The target is a MoaD family protein from Vulcanisaeta: MYLITMKVRVVLSANLHELASSVSLVVQVPNEYTVRDLIIKLGELNPEIPKILLRGGELSESYIVIVNGRDIHWLKGLLTNLNDGDEVLIAPKAFIS

The starting antibody Fv, numbered sequentially along each chain: VH: QVQLQQSGAELVRPGASVTLSCKASGYDFTRSFMHWVKQTPVHGLEWIGTILPLLDYKAYNQKFKGKAILTAGKSSSTAYMELRSLTSEDSAVYYCTGNTETSSYWGQGTLVTVSA VL: DVVMTQTPLSLPVSLGDQASISCRSSQSLENYKGESGLHWYLQKPGQSPNLLIYKVSNRASGVPDRFSGSGSGTDFTLKISRVEAEDLGVYFCSQGMAAYETFGGGTKLEIK

Predicted structure:
Amino acid sequence: MYLITMKVRVVLSANLHELASSVSLVVQVPNEYTVRDLIIKLGELNPEIPKILLRGGELSESYIVIVNGRDIHWLKGLLTNLNDGDEVLIAPKAFIS
Amino acid sequence: QVQLQQSGAELVRPGASVTLSCKASGYDFTRSFMHWVKQTPVHGLEWIGTILPLLDYKAYNQKFKGKAILTAGKSSSTAYMELRSLTSEDSAVYYCTGNTETSSYWGQGTLVTVSA
Amino acid sequence: DVVMTQTPLSLPVSLGDQASISCRSSQSLENYKGESGLHWYLQKPGQSPNLLIYKVSNRASGVPDRFSGSGSGTDFTLKISRVEAEDLGVYFCSQGMAAYETFGGGTKLEIK
């Protein structure tokens, strides 16, 4: 059984891009990945990224995650499914006006 | 006072491209989302896409991918939308719009008419 | 995509009447904290839309208290207790809190 993969583009703001050594990156992930899975996957770049973003298994209240222009707060939160070609923004709430 | 001042009406021929502008004032343009909305009698209000100028983050309604291209001039506090390969289906009023948690502000709209 | 459906499409009234407009979404708008990102706009003739009600029931600044919003889940209502001439126009509901909105088809409030 072959795993079908997809590509999502991740834009990181503030201290997140310093930890990832990039403002924007394309991440190849297995099909059916959720936002939580993506955040954990970003730990391969720097293990501090999921530590900052996930507090007790939940998204830190200091951060916002946008998938294709929609805040995941209005979707399924961390369980929001990703699709090939998705545009994901992760940033501190204070950074967005 | 937040203001969104849009460029003037456009009369264009099929197959051409046009770029609409939206000059913002009275708030932090670069750290705020800017949205573009199409209005027609047939389809009502349709979200086209969104840009966050500081990070050049963009997201588009799938219907408008390839049709609309969003950009921004941060120093000029001006958002732009290019509409490509125009057809009569693109004749509409186009708005730029933004919001906070408790308010929404809209440009005055730009009429685009595509006519042979 | 979340589809927003408004009824009625046209609502003829006399000045001073009560008016009620329904908005239904194709899926629940309620997040895990029980909040719903449902908004109402009024577009007066010749103008762009203006925010009237945000997050179901909160009036935007300057909006008279004769406007009230209610509802939850997939069913929402805008009520006008006493229609005035300045209230005439097209009402839209929408969903979207951050960067993305989808809109209902509109309800035209007009004098019969």

All structures and outcomes here are computed predictions rather than measurements, so real binding may differ.

Candidate 1 makes the heavy-chain change H:L55->P and the light-chain changes L:M97->P and L:Y100->R, and is a better predicted binder. H:P55 keeps the leucine's contact with target S13 (target residues carry no prefix) but trades V11 and F95 for V23. L:P97 rests against W74, where methionine had no steady partner. L:R100 stays against R70 and adds a hydrogen bond to the N68 backbone. These new contacts may help, but the pose also shifts, so no single change can take the credit. This becomes the reference.

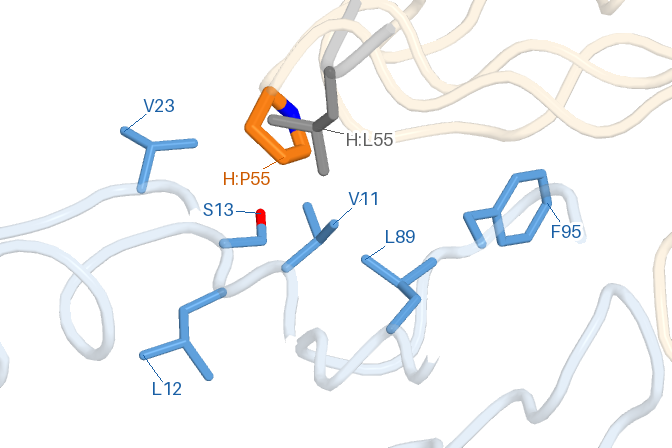
H:L55->P near target V11, S13, V23 and F95, with the old side chain gray, the new one orange and target residues blue. In every panel, a dashed line is a polar contact in that particular model; the discussion ignores those that don't recur across predictions.

Candidate 2 combines H:L52->V, H:Y57->F and L:N31->D, and predicted binding is greatly reduced. In the reference, H:L52 and H:Y57 both lie against L89, while L:N31 touches W74 and hydrogen-bonds to the H73 backbone. The variant cannot be placed reliably, so any reason is a guess: valine has less reach, and aspartate lacks asparagine's donor group.

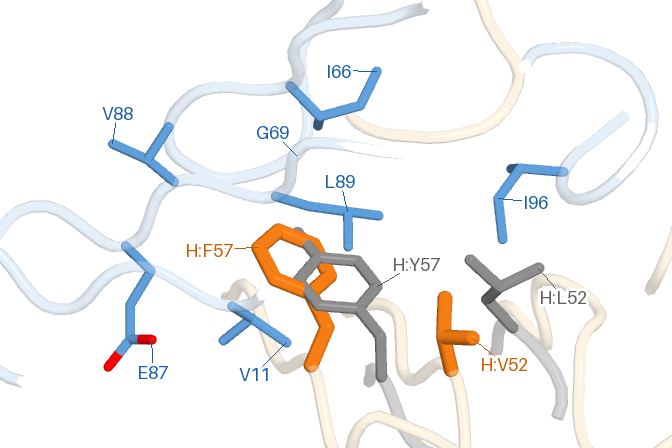
H:Y57->F and H:L52->V, with target V11, I66, E87, L89 and I96.

Candidate 3, with H:F33->R, H:L52->P and H:L54->I, is a much poorer predicted binder. H:F33 had covered I64, I66 and L89, H:L52 had shared L89, and the H:L54 backbone had bonded to S13. No dependable pose emerges, but a charged arginine seems a poor match for that hydrophobic patch, and proline could distort CDR-H2.

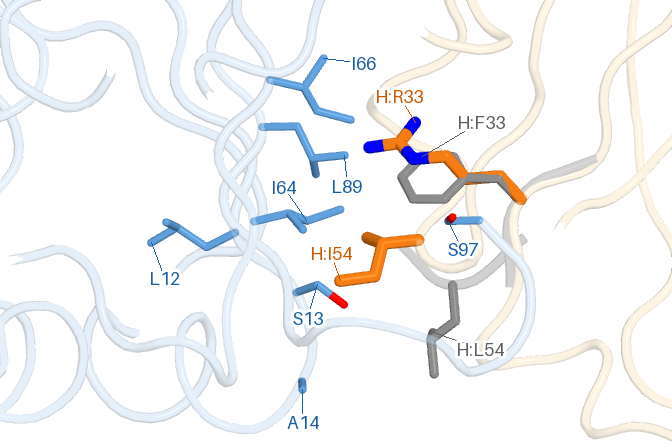
H:F33->R and H:L54->I laid onto the earlier pose, near target S13, I64, I66 and L89.

Candidate 4 carries H:K58->R, H:Y105->T and L:G37->K, a set predicted to be severely damaging. H:Y105 had leaned on I96, while H:K58 and L:G37 only grazed E87 and W74, respectively. The new arrangement is too uncertain to read. Threonine may cover less of I96, or lysine may crowd W74.

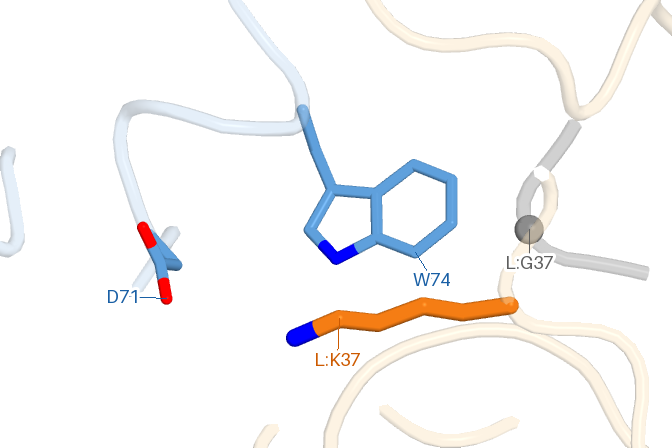
L:G37->K beside target D71 and W74.

Candidate 5 introduces H:Y27->K, H:F33->I and H:G98->N, which together are predicted to impair binding. H:I33 touches only I96, giving up the phenylalanine's hold on I64, I66 and L89. Position H:27 switches from I96 to S97, and H:N98 gains a hydrogen bond to the S97 backbone as H:H35 loses its own. The new contacts at the target's tail probably cannot make up for the uncovered hydrophobic patch. Candidate 1 remains the reference.

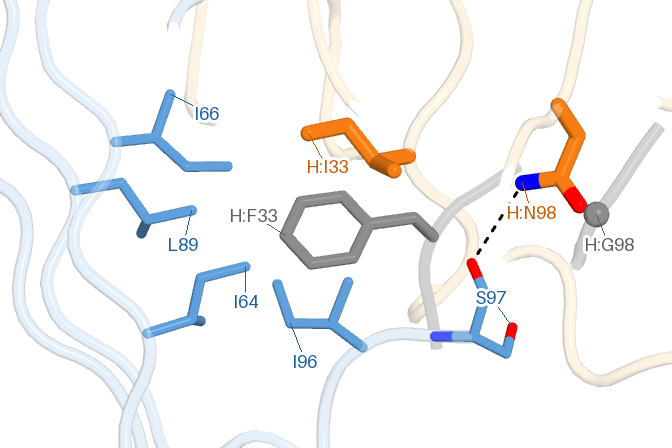
H:F33->I and H:G98->N, with target I64, I66, L89, I96 and S97.

In candidate 6 the changes are H:R31->K, L:Y32->T and L:A98->L, and predicted binding is improved. The tyrosine had spread across H73, K76 and G77, whereas the compact L:T32 settles on H73 and hydrogen-bonds to its backbone. H:K31 forms a main-chain hydrogen bond with S97, where arginine only brushed A94. Neither residue at L:98 has a steady contact. The pose shifts, bringing H:F33 and H:L52 onto I96 and H:Y57 onto I66. The backbone bonds may contribute, though nothing isolates them. This is the new reference.

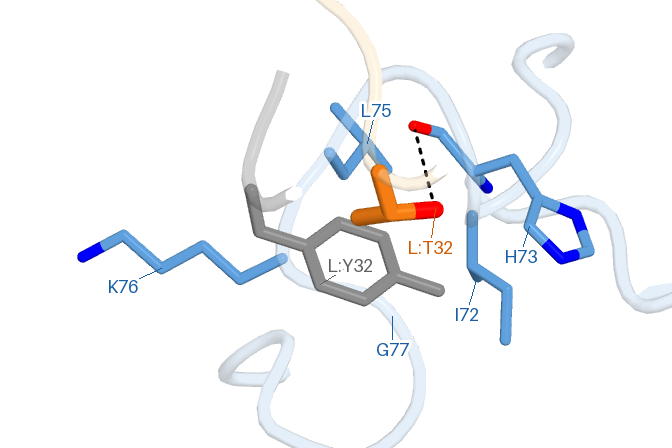
L:Y32->T next to target H73, K76 and G77.

Candidate 7 has L:S36->H, L:G96->A and L:P97->M, and is a poorer predicted binder. L:H36 and L:A96 merely skim W74. L:M97 keeps the proline's contacts with R70 and W74 and even adds a main-chain bond to D71, so the local contacts don't explain the drop. The pose does move, taking H:F33 and H:L52 off I96.

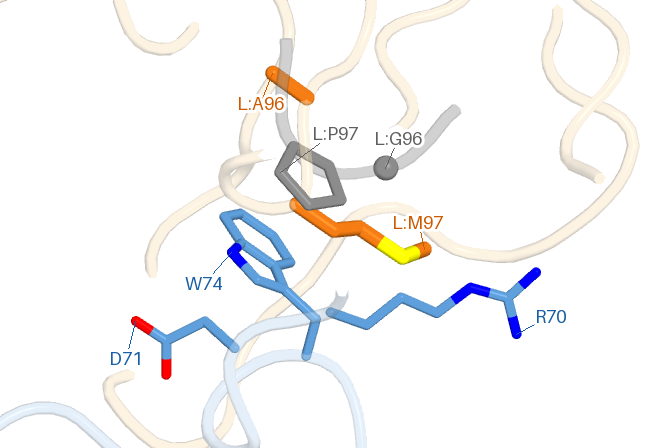
L:P97->M and L:G96->A, with target R70, D71 and W74.

Candidate 8 brings H:K31->L, H:F33->S and H:A59->L, and predicted binding is sharply reduced. H:K31 had bonded to S97, H:F33 had sat against L89 and I96, and H:A59 against N68. There is no trustworthy pose to compare, but serine is unlikely to replace the ring's nonpolar surface, and leucine may be too bulky beside N68.

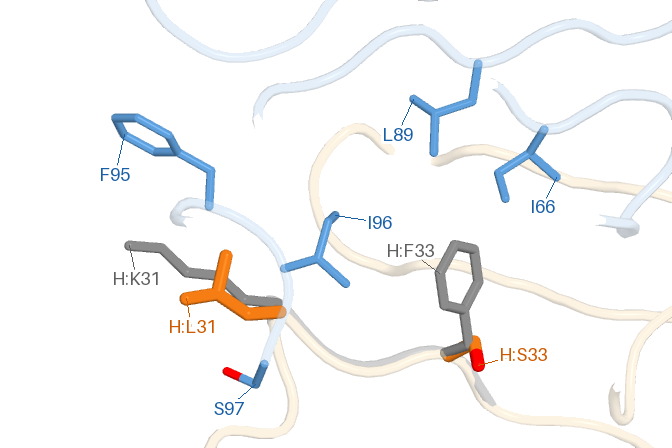
H:F33->S and H:K31->L laid onto the earlier pose, near target L89, F95, I96 and S97.

Candidate 9, made of L:N31->S, L:G37->L and L:P97->D, is predicted to impair binding badly. L:L37 now presses on W74, but position L:31 moves from that ring to H73. L:D97 loses the proline's contacts with R70 and W74 and lands next to D71 in a shifted pose. Repulsion between those carboxylates is a plausible part of the cost.

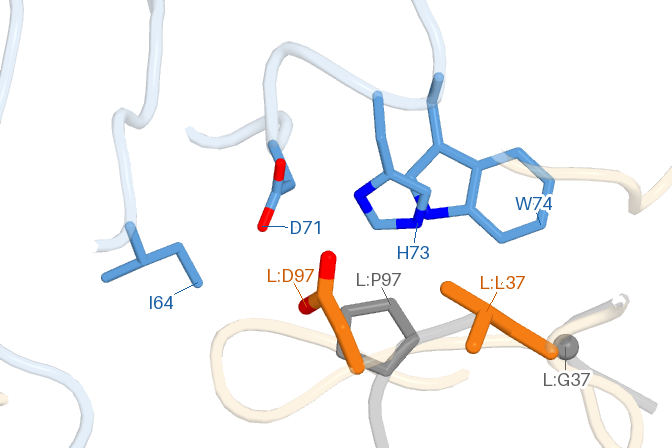
L:P97->D and L:G37->L near target D71, H73 and W74, with the old binder laid onto the new pose.

With L:L29->G, L:S36->T and L:G37->E, candidate 10 is a far poorer predicted binder. The original residues were all just within reach of W74. Now L:T36 loses touch and L:E37 lies against the ring, while the pose changes and H:K31 loses its bond to S97. A carboxylate may be unwelcome there, and glycine at L:29 could loosen CDR-L1.

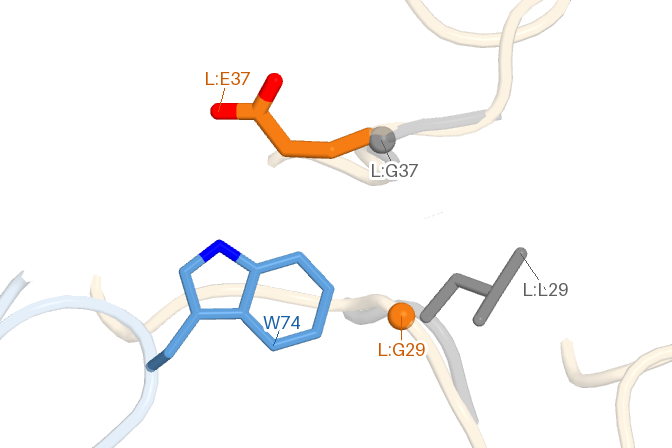
L:G37->E and L:L29->G near target W74, with the old binder laid onto the new pose.

Candidate 11 tries H:Y57->V, L:K33->H and L:R100->Q, and the combination is predicted to be highly damaging. In the reference, H:Y57 spans V11, I66, E87, V88 and L89 and hydrogen-bonds to the backbone of N68, G69 and E87. L:K33 touches H73, and L:R100 bonds to the N68 backbone. The variant has no credible pose, but valine is a natural suspect, having neither tyrosine's reach nor its hydroxyl.

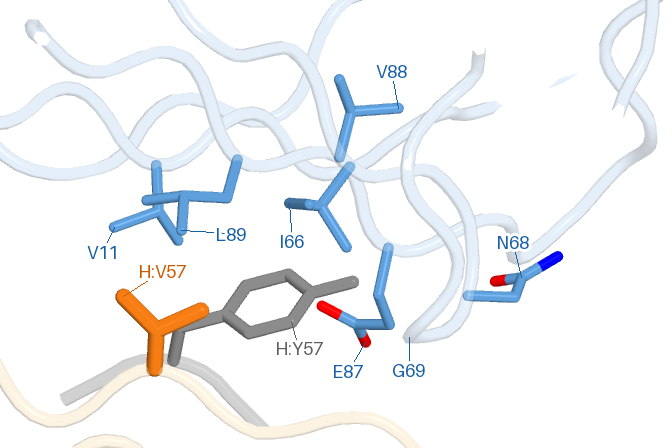
H:Y57->V laid onto the earlier pose, among target V11, I66, N68, G69, E87 and L89.

Candidate 12 contains H:A59->S, L:T32->W and L:R100->F, and predicted binding is much reduced. L:W32 lies on K76 and G77, without threonine's hydrogen bonds to H73. L:F100 still meets G69 and R70, but its ring cannot donate to the N68 backbone, and H:S59 only grazes N68. The pose shifts too. Exchanging polar anchors for aromatic bulk seems a poor trade here, and candidate 6 stays the reference.

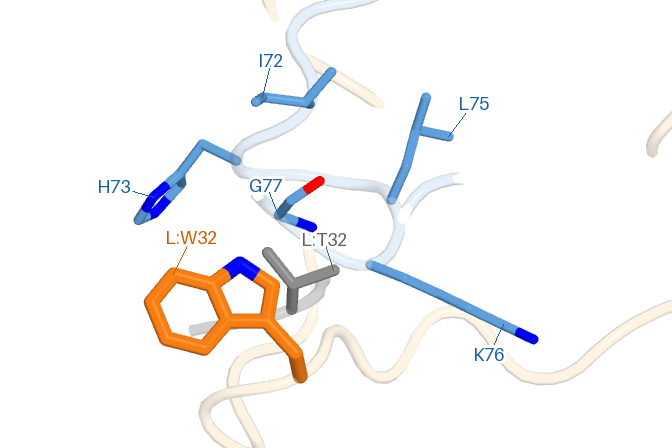
L:T32->W near target H73, K76 and G77, with the old binder laid onto the new pose.

Candidate 13 applies H:T30->I, L:G96->D and L:E101->K, which are jointly predicted to be advantageous. Their own contacts don't say why: H:30 and L:101 have no steady target partner before or after, and L:96 swaps a glancing touch on R70 for one on W74. The effect may be indirect, since the pose shifts. H:Y27 and H:S32 take over I96 from H:F33 and H:L52, and H:F33 regains I64. These changes join the reference.

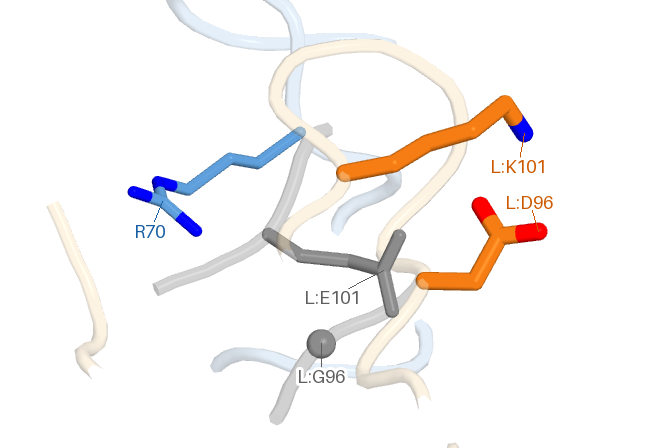
L:G96->D and L:E101->K, with target R70.

Candidate 14 makes H:K31->R, H:N99->H and L:P97->L, and is a much poorer predicted binder. Locally little looks amiss: H:R31 brushes A94 as lysine did, H:H99 adds contact with S97, and L:L97 touches R70 and W74. However, the proline's main-chain bond to D71 is gone, as are the hydrogen bonds from L:N31 and L:E35 to H73. Those losses may matter, though they don't clearly account for so large a drop.

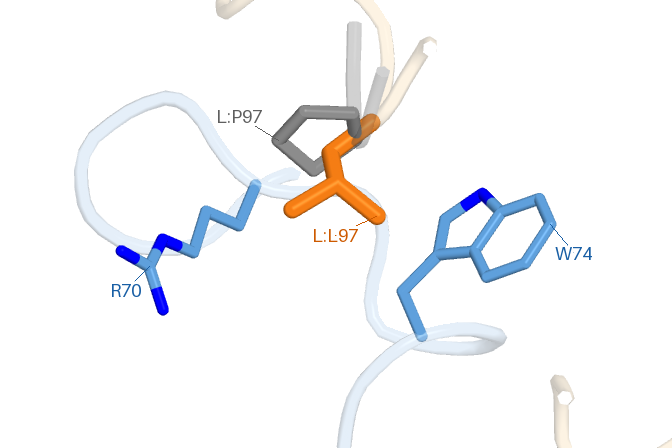
L:P97->L beside target R70 and W74.

Candidate 15 combines H:P55->A, L:G37->R and L:Q95->L, and is predicted to impair binding strongly. The smaller H:A55 only skims S13, where proline had sat snugly. L:R37 finds no steady partner, L:L95 scarcely reaches W74, and elsewhere H:L52 leaves L89 and L:N31 loses its bond to H73. New contacts with F95 and I96 apparently fail to compensate.

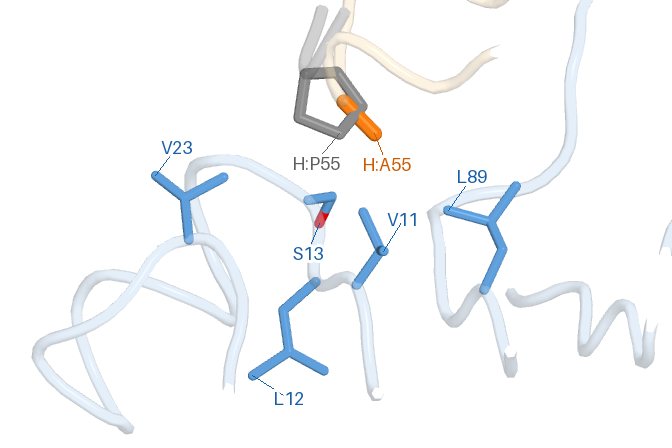
H:P55->A, with target V11, S13, V23 and L89.

The best design overall is candidate 13, a far better predicted binder than the start. It carries H:T30->I, H:R31->K, H:L55->P, L:Y32->T, L:G96->D, L:M97->P, L:A98->L, L:Y100->R and L:E101->K.

Its sequence: VH: QVQLQQSGAELVRPGASVTLSCKASGYDFIKSFMHWVKQTPVHGLEWIGTILPLPDYKAYNQKFKGKAILTAGKSSSTAYMELRSLTSEDSAVYYCTGNTETSSYWGQGTLVTVSA VL: DVVMTQTPLSLPVSLGDQASISCRSSQSLENTKGESGLHWYLQKPGQSPNLLIYKVSNRASGVPDRFSGSGSGTDFTLKISRVEAEDLGVYFCSQDPLARKTFGGGTKLEIK

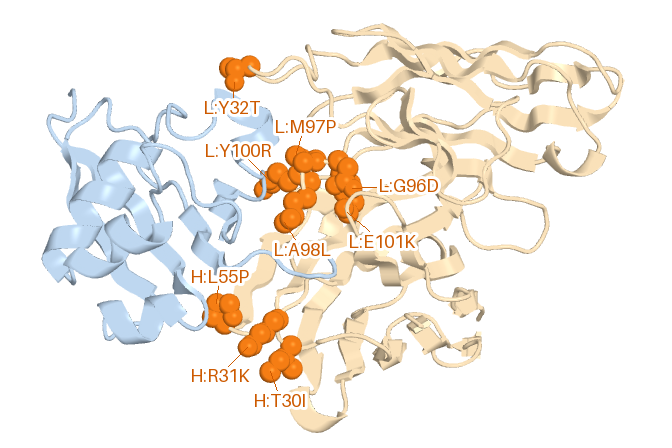
The final complex, with the target pale blue, the binder pale orange and side chains that differ from the start as orange spheres.

Because the changes always came in groups, preferences at single positions are inferences. On the heavy chain, the predictions favor nonpolar cover for the target's strands and tail: an aromatic H:F33 over I64 and L89, H:L52 and H:Y57 on L89, proline at H:55 against S13, and the rings of H:Y27 and H:Y105 around I96. H:H35 and H:N99 secure the S97 backbone with hydrogen bonds.

On the light chain, they favor hydrogen bonding and close fit along N68 to W74. That means a donor such as L:R100 for the N68 backbone, a small L:A99 at G69, proline at L:97 beside R70 and D71, and polar L:N31 and L:E35 bonding to H73 while resting on W74. In the final model, L:L98 also covers I66 and L:D1 forms a salt bridge with R70.

The predictions disfavor replacing H:F33, H:L52, H:Y57 or L:P97, placing an acid next to target D71, and putting a large side chain at L:G37. Every candidate that did one of these is a poorer predicted binder than its reference.